Side-chain swaps in a minibinder against a Basidiomycota EF-hand domain-containing protein

Target sequence: MSGNNAEYREAFALFDKRGTGHVPRESLGELLRSLGQNPTQAEVAELEKTVGATFSYDEFLAVLNRPDGWKPAGTADEFIKGFQVFDKAGNGFIGAGELRYVLTQLGEKMTDEEVDELLKGFPVQDGQINYHSFVRSILSQ

Starting binder sequence: SSSARVRRVMARHEIPYDPDVEEVLDRYLEQSGDISEDEIAEVAEELYSLAGFFRFLRYLFRVRR

Backbone model:
């Protein structure tokens, strides 16, 4: 069982009030947002065109896992500002322990094992990580 | 409590409530001491934006890899 399948099924079931296996198209945006996506109203309207008056779980998964569906609605500068919350000196670095804390607590909550693997790809200098480089590297993917 | 204050500030500034943002902000306040409600709102907005970045990071790490 995939790590997120039960969560997706539970969210879908909450919107499938009649238990028919289908959710009204009008609920698509709210359902996506309940699982952590942040589509704009315009994006939701375009996605609604890809389903009928109702959609099944499989149709929902296709929409949920679409290319760029999890892409953040923001710019590198906006995300760097978020990291500056943890950088009182303004030196462009965040402690590796602090980065691990926010990665495991905020947004989609990575596991400690996932953070270990992620941080292997980024230089740690004196327990610190350059978050300007981190943000820009991730967004260039 | 500081959680109630955080919730009031976020609501007044029309920042969507997110319990994970509240929790991280509460920890920030414990470390930062007494800060203004304007600063709380600014930090909350910045953390909310950062949550969106981490959703994209998780997608790259878990779904597309």
């Amino acid at each position: 069982m995939s790590g997120n399948n039960a969560e997706y099924r539970e969210a879908f079931a909450l919107f499938d009030k009649r238990g028919t296996g289908h959710v009204p198209r009008e609920s698509l945006g709210e359902l996506l947002r309940s699982l952590g996506q942040n589509p704009t109203q315009a994006e939701v309207a375009e996605l609604e065109k890809t389903v009928g008056a109702t959609f099944s779980y499989d149709e929902f998964l296709a929409v949920l896992n679409r290319p760029d569906g999890w892409k953040p609605a923001g710019t590198a500068d906006e995300f760097i500002k978020g990291f500056q919350v943890f950088d009182k000196a303004g030196n462009g670095f965040i402690g590796a322990g602090e980065l691990r804390y926010v990665l495991t607590q905020l947004g989609e909550k990575m596991t400690d094992e996932e953070v270990d693997e992620l941080l292997k790809g980024f230089p740690v200098q004196d327990g610190q990580i350059n978050y300007h480089s981190f943000v820009r590297s991730i967004l260039s993917q | 409590s500081s959680s109630a204050r955080v919730r009031r500030v976020m609501a007044r500034h029309e920042i969507p409530y997110d319990p994970d943002v509240e929790e991280v902000l509460d920890r920030y306040l414990e470390q930062s001491g007494d800060i203004s409600e304007d600063e709380i709102a600014e930090v909350a907005e910045e953390l909310y934006s950062l949550a969106g970045f981490f959703r994209f990071l998780r997608y790259l790490f878990r779904v597309r890899r």

The site on this EF-hand domain-containing protein was a largely helical, hydrophobic surface that included target F79, F83, F86, V102, L103, L118, F134 and I138, bordered by the acidic target residues E98, E108 and E114. The 65-residue starting binder engaged it mainly through helix 3, with further contacts from helix 2. All structures and changes in binding reported here were computed, not measured.

Each step applied one or more swaps to the template, meaning the best design up to that point, and was compared with it. Target residues are labelled as such, and all others belong to the binder.

Step 1. With R62->Y, predicted binding came out about equal to that of the template. The arginine had formed a salt bridge with target E114, whereas the tyrosine lay against target M110, E114 and E117 and hydrogen-bonded to the target backbone. The new contacts may have offset the lost charge pair. The swap was not kept.

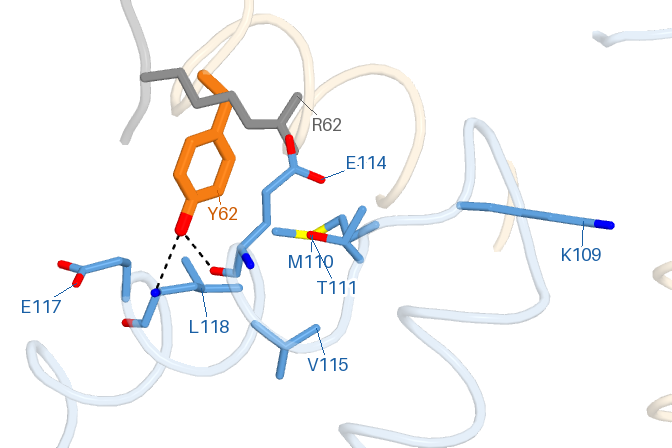
R62->Y near target M110, E114 and E117, with the old side chain in gray, the new one in orange and target residues in blue. Throughout, dashed lines are the polar contacts of just the one model drawn; a bond that most other predictions lack is treated as absent in the text.

Step 2. In the model, F61->Y appeared to leave the binder no better or worse at binding the target. Phenylalanine had touched target M110, E114, E117 and L118, of which tyrosine retained only E117, while binder D20 gained contact with target L106. The ring's original packing therefore seemed dispensable, but the template was unchanged.

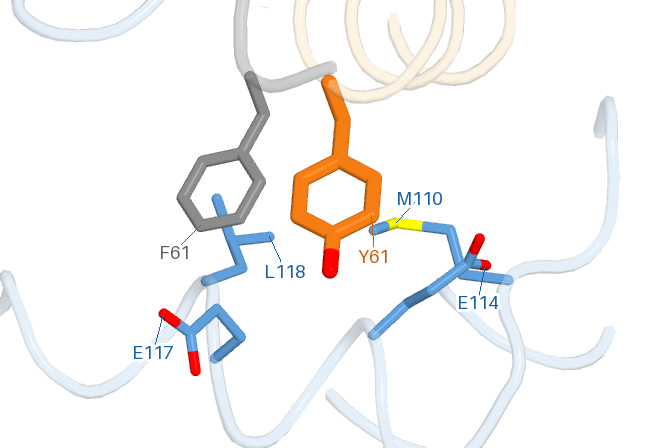
F61->Y beside target M110, E114, E117 and L118.

Step 3. For E46->Y + F54->Y, the prediction was a probable loss in affinity, and both were dropped. Position 46 kept target K81 but lost target V85. Y54 retained the phenylalanine's neighbors, target F83, V102, L103 and L106. A hydroxyl among these nonpolar groups may have been costly to bury, although neither swap was tested alone.

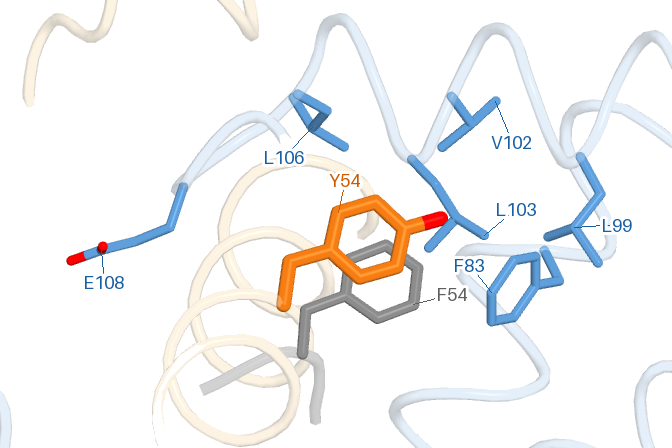
F54->Y among target F83, V102, L103 and L106.

Step 4. The R55->K + R62->L variant's computed affinity probably stayed level with the template's, and the pair was not adopted. K55 still touched target E108 but lacked the arginine's salt bridge to it and hydrogen bond to the target G36 backbone. L62 gave up the salt bridge with target E114, which binder R58 took over. These charge pairs appeared to be readily rearranged.

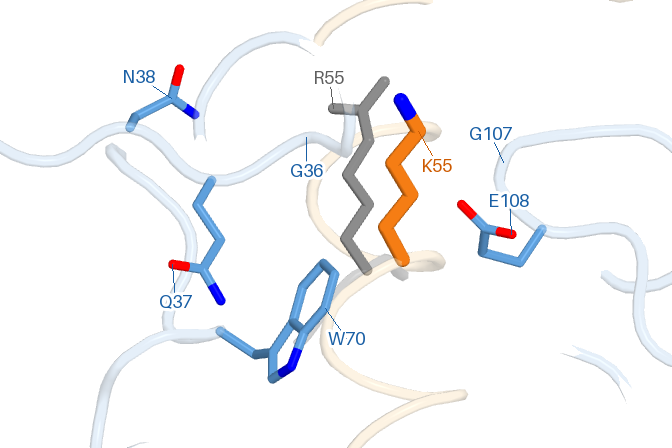
R55->K near target G36, N38 and E108.

Step 5. With S49->D + L50->F + R58->K, predicted binding came out weaker than for the template, which was retained. D49, like the serine, only grazed the target. F50 added target F86 and V102 to the leucine's contacts, and K58 paired with target E114 instead of E108. Wider packing thus did not ensure a gain, and the contacts did not identify the swap responsible.

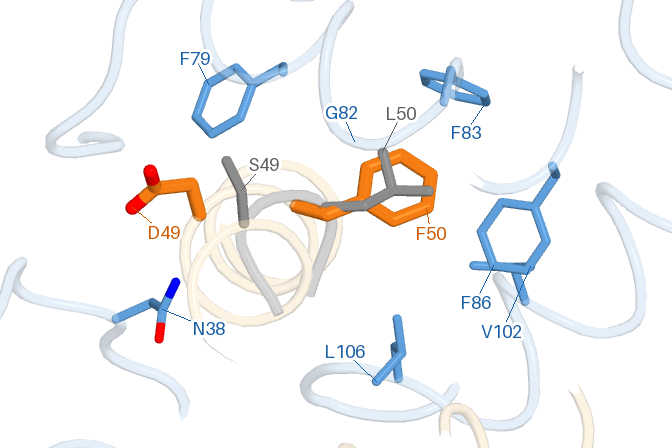
L50->F and S49->D with target N38, F79, F83, F86 and V102.

Step 6. In the model, L47->E + Y59->N appeared to make the binder worse at binding, and neither was kept. L47 had rested on target F86, whereas the glutamate lay against target G82 and V85. N59 lost most of the tyrosine's contact with target W70. A carboxylate on a nonpolar patch was a plausible cause, but its effect was not isolated.

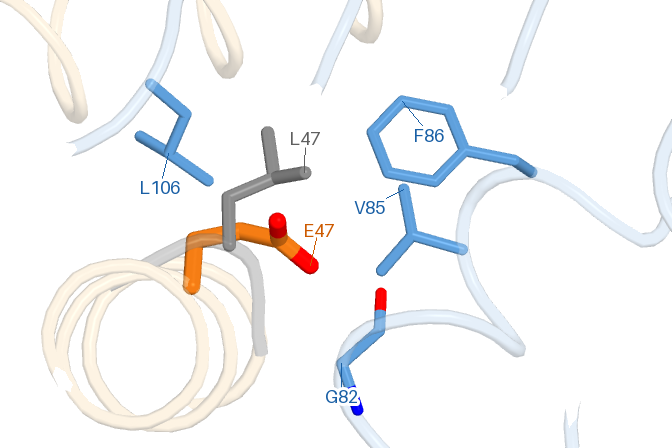
L47->E beside target G82, V85 and F86.

Step 7. The prediction for R58->V was a probable gain in affinity, and this variant became the template. Valine gave up the arginine's salt bridge with target E108 but still touched that residue and added target M110, which binder L57 released. A compact nonpolar group may have suited the methionine better than a long, charged one.

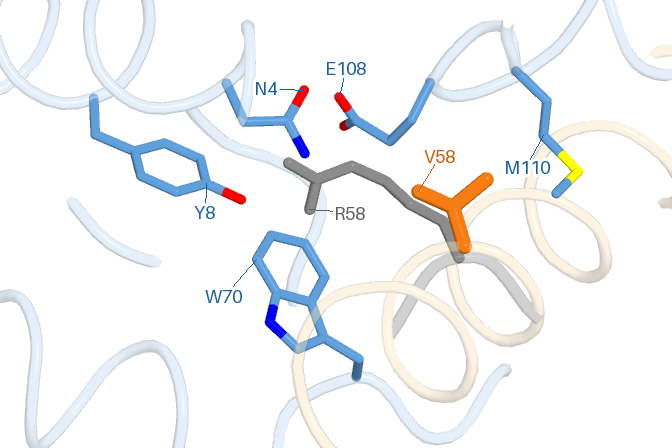
R58->V next to target E108 and M110.

Step 8. The V63->Y variant's modelled affinity probably remained level with the template's. Valine had only brushed target N65, and tyrosine found no lasting partner, consistent with a position at the margin of the interface. The template stayed as it was.

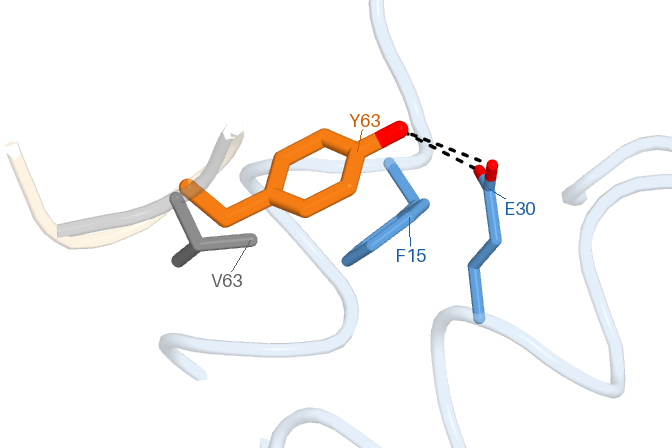
V63->Y with target F15 and E30, the old binder superposed on the new pose.

Step 9. With V24->L + F61->V, predicted binding came out stronger than for the template, and both were carried forward. The binder shifted, and L24 only skimmed target F86, V102 and L106, whereas V24 had packed against target F86, Y101 and L106. V61 kept target M110, E114 and L118 but lost target E117. Binder E23 gained a hydrogen bond to the target G107 backbone and Y28 reached target F86, while D20 lost its salt bridge with target K109. The benefit may have come from this reseating and could not be assigned to either swap.

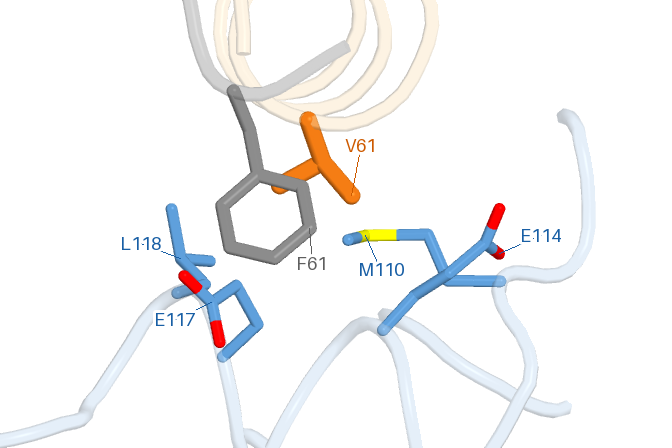
F61->V among target M110, E114, E117 and L118.

Step 10. In the model, F56->E appeared to leave the binder far worse at binding, and it was rejected. The ring had lain against target I138, whereas glutamate hydrogen-bonded to the backbone of target A73. Binder L60 also lost target I138. A polar contact apparently could not replace hydrophobic cover over this isoleucine.

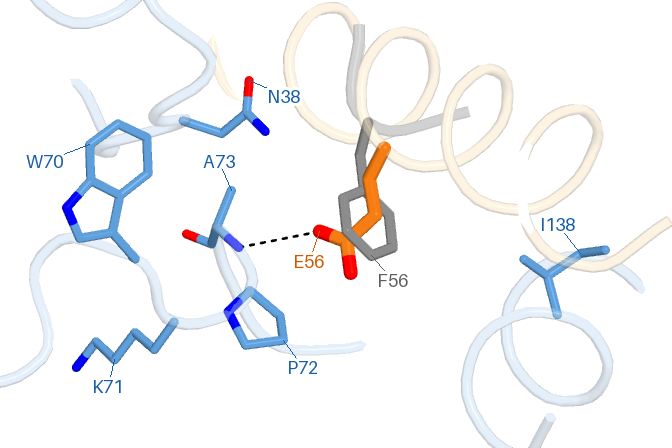
F56->E near target W70, P72, A73 and I138.

Step 11. For L25->A + S49->P + V63->Y, the calculation indicated a probable gain in affinity, and all three entered the template. Position 25 had no stable target contact before or after, P49 touched target E78 and F79 as serine had, and Y63 gained only a glancing contact with target S34. These contacts did not explain the gain. Because V63->Y alone had been neutral on an earlier template, a conformational effect of the other swaps was possible.

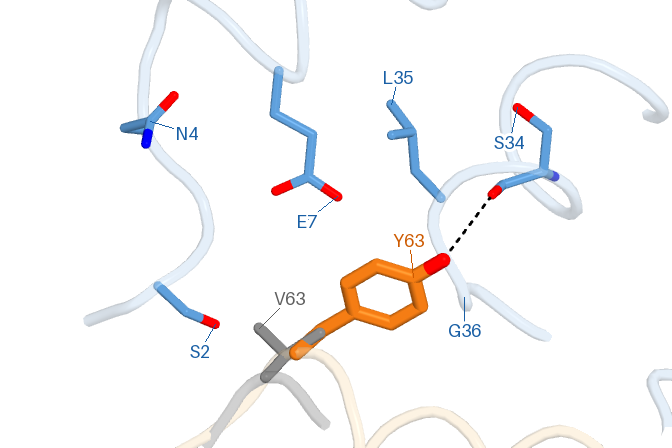
V63->Y near target S34, L35 and G36.

Step 12. The F53->Y + V58->I variant's predicted affinity probably sank far below the template's, and it was discarded. F53 had been enclosed by target F79, F83, F134, V135 and I138. In a shifted pose, Y53 lay against target G74, E78 and F79 and hydrogen-bonded to that glutamate, while position 58 moved from target E108 and M110 to target L103 and L106. The nonpolar pocket may have excluded the hydroxyl, although the isoleucine could also have contributed.

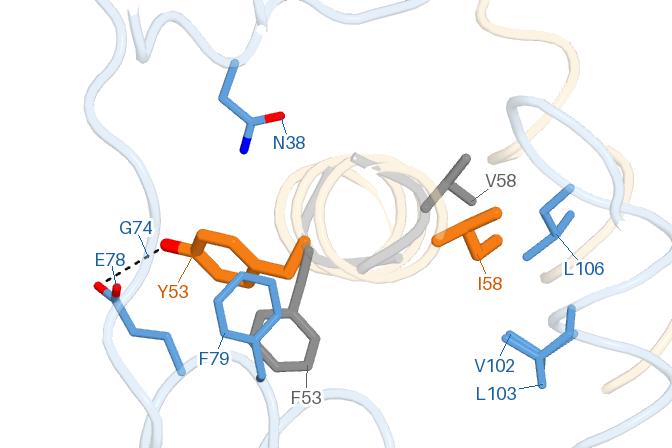
F53->Y + V58->I with target E78, F79, L103 and L106, the old binder superposed on the new pose.

Step 13. With S32->N, computed binding came out about equal to that of the template, which was kept. Serine had no persistent partner in this template, and asparagine only brushed target K88, so the exchange of small polar groups altered little.

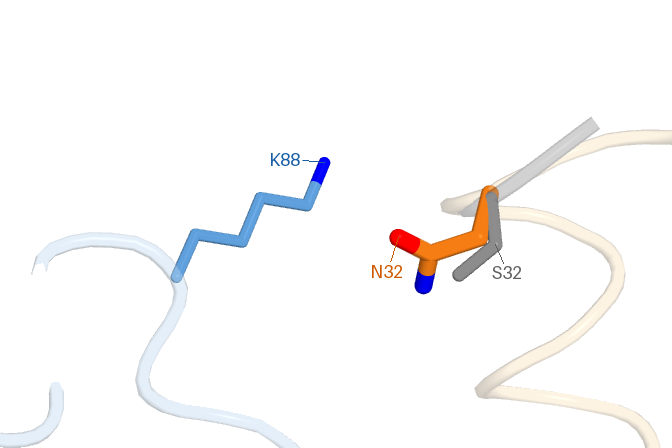
S32->N near target K88, the old binder superposed on the new pose.

Step 14. In the model, Y48->R appeared neither to help nor to hinder binding, and it was not retained. Neither side chain engaged the target consistently, which probably explained why a charge could replace an aromatic ring here.

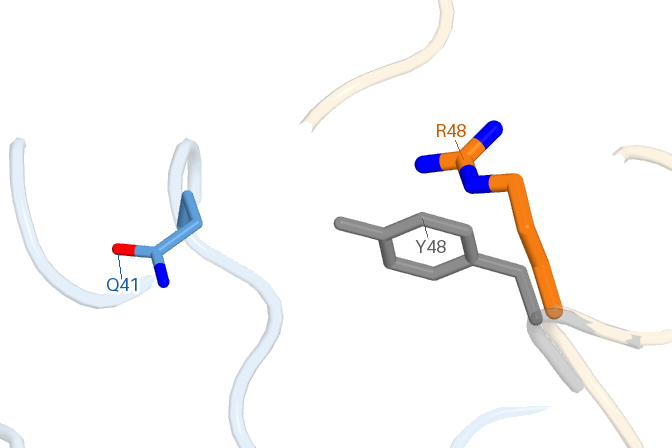
Y48->R with target Q41.

Step 15. The prediction for Y59->W was probably no real difference in affinity, and tyrosine stayed. It had touched target G36, whereas tryptophan met target W70, as did binder F56. R62 gained a salt bridge with target E108, but the G52 backbone lost its hydrogen bond to target N38. Gains and losses may have cancelled.

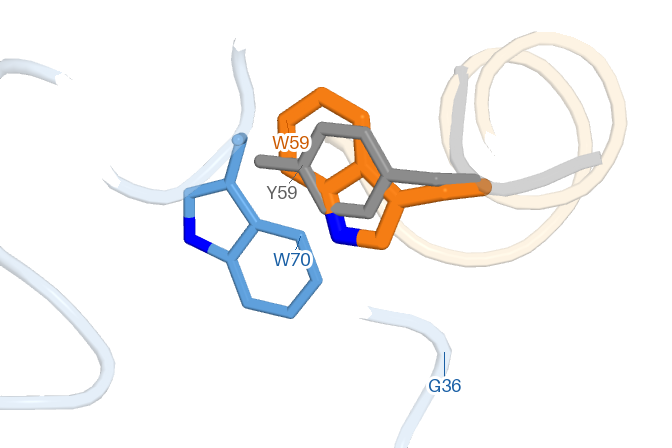
Y59->W beside target G36 and W70.

Step 16. The F56->E + L57->E + R64->G variant's computed affinity probably fell far below the template's, and none of the swaps was kept. The pose changed, with position 56 leaving target I138 and position 57 exchanging target L103, L118, F134 and I138 for target P72, F79 and L139. G64 lacked the arginine's hydrogen bond to the target Q141 backbone. Charging the hydrophobic face was the likely cause, as F56->E alone had already produced a large predicted loss.

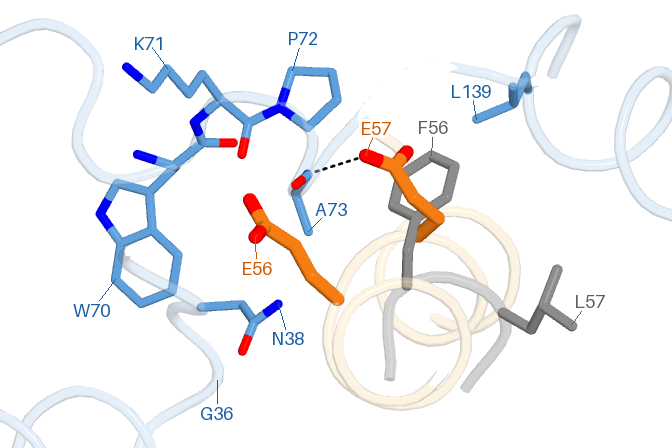
L57->E and F56->E with target W70, P72, A73 and L139, the old binder superposed on the new pose.

Step 17. With L57->Q + Y59->P, predicted binding came out far weaker than for the template, and the pair was rejected. As the binder moved, Q57 left the leucine's hydrophobic pocket for target F79, and position 59 went from target G36 to target E108. A polar amide probably suited that pocket poorly, and proline may have distorted helix 3, but the two effects were not separated.

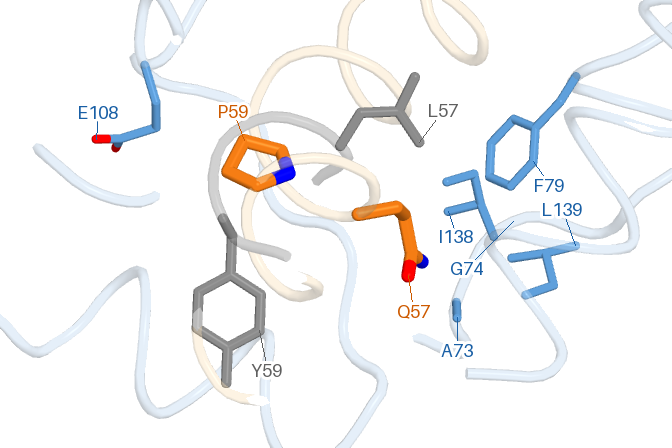
L57->Q + Y59->P with target F79, E108 and I138, the old binder superposed on the new pose.

Step 18. In the model, F53->Y + R62->M appeared to leave the binder far worse at binding, and the template stood. F53 had filled its nonpolar pocket and R62 had paired with target E114, but the variant could not be placed reliably enough to assign new contacts. Earlier replacements of R62 had been tolerated and both variants carrying Y53 fared very poorly, which implicated the tyrosine without isolating it.

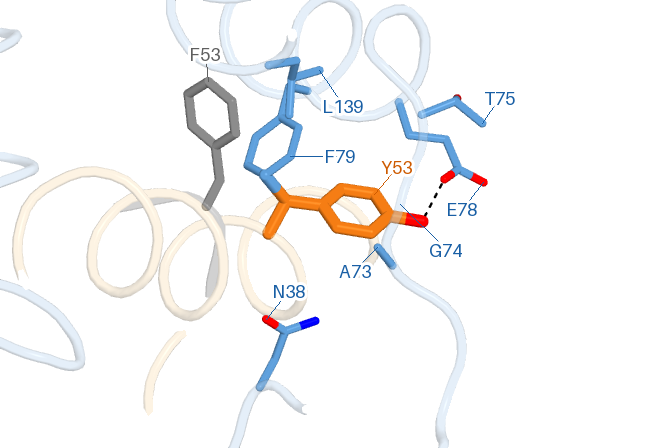
F53->Y with target G74, E78, F79 and L139.

Step 19. For E46->L, the calculation indicated a probable large loss in affinity, and glutamate was retained. E46 had only grazed target E78, G82 and V85, and leucine grazed target G82 alone. The binder nevertheless shifted, separating Y28 from target F86 and breaking hydrogen bonds from E23 to target G107 and from Q31 to target K88. The local contacts did not explain so large an effect.

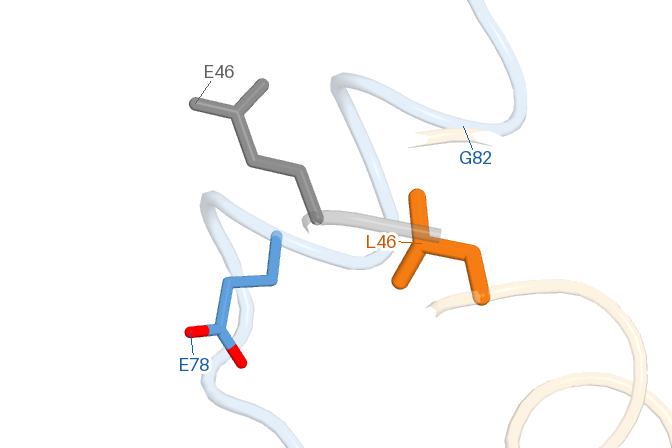
E46->L near target E78 and G82, the old binder superposed on the new pose.

The best design was the template from step 11, which carried V24->L + L25->A + S49->P + R58->V + F61->V + V63->Y. It was predicted to bind far better than the starting binder, and its interface was modelled with confidence.

Final binder sequence: SSSARVRRVMARHEIPYDPDVEELADRYLEQSGDISEDEIAEVAEELYPLAGFFRFLVYLVRYRR

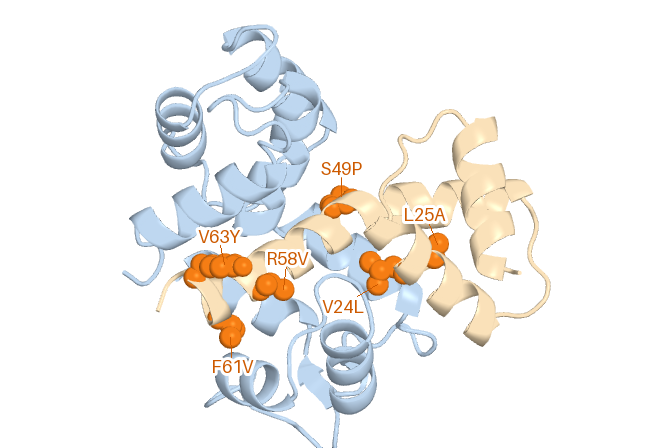
The whole final complex, with the target in pale blue, the binder in pale orange and side chains that differ from the start as orange spheres.

For this target, the predictions favored a continuous hydrophobic face on binder helix 3. Its core comprised F53 among target F79, F83, F134, V135 and I138, F54 against target F83, L99, V102 and L103, F56 over target I138, and L57 against target L103, L118 and F134. Leucines at 47 and 50 extended the face. Near target M110, compact nonpolar side chains were favored, with valine at 58 supported by a single swap and valine at 61 only together with L24. Helix 2 added Y28 on target V85 and F86, a salt bridge from R27 to target E98 and a hydrogen bond from E23 to the target G107 backbone.

The predictions also favored keeping E46 despite its sparse contacts, and adopting A25, P49 and Y63 as a group. Positions 32, 48, 55 and 62 tolerated some substitution without benefit, and position 59 accepted tyrosine or tryptophan. The clearest swaps to avoid were glutamate at 56 and leucine at 46. Combined swaps also argued against ring hydroxyls at 53 and 54, charged or polar side chains at 47 and 57, and proline at 59.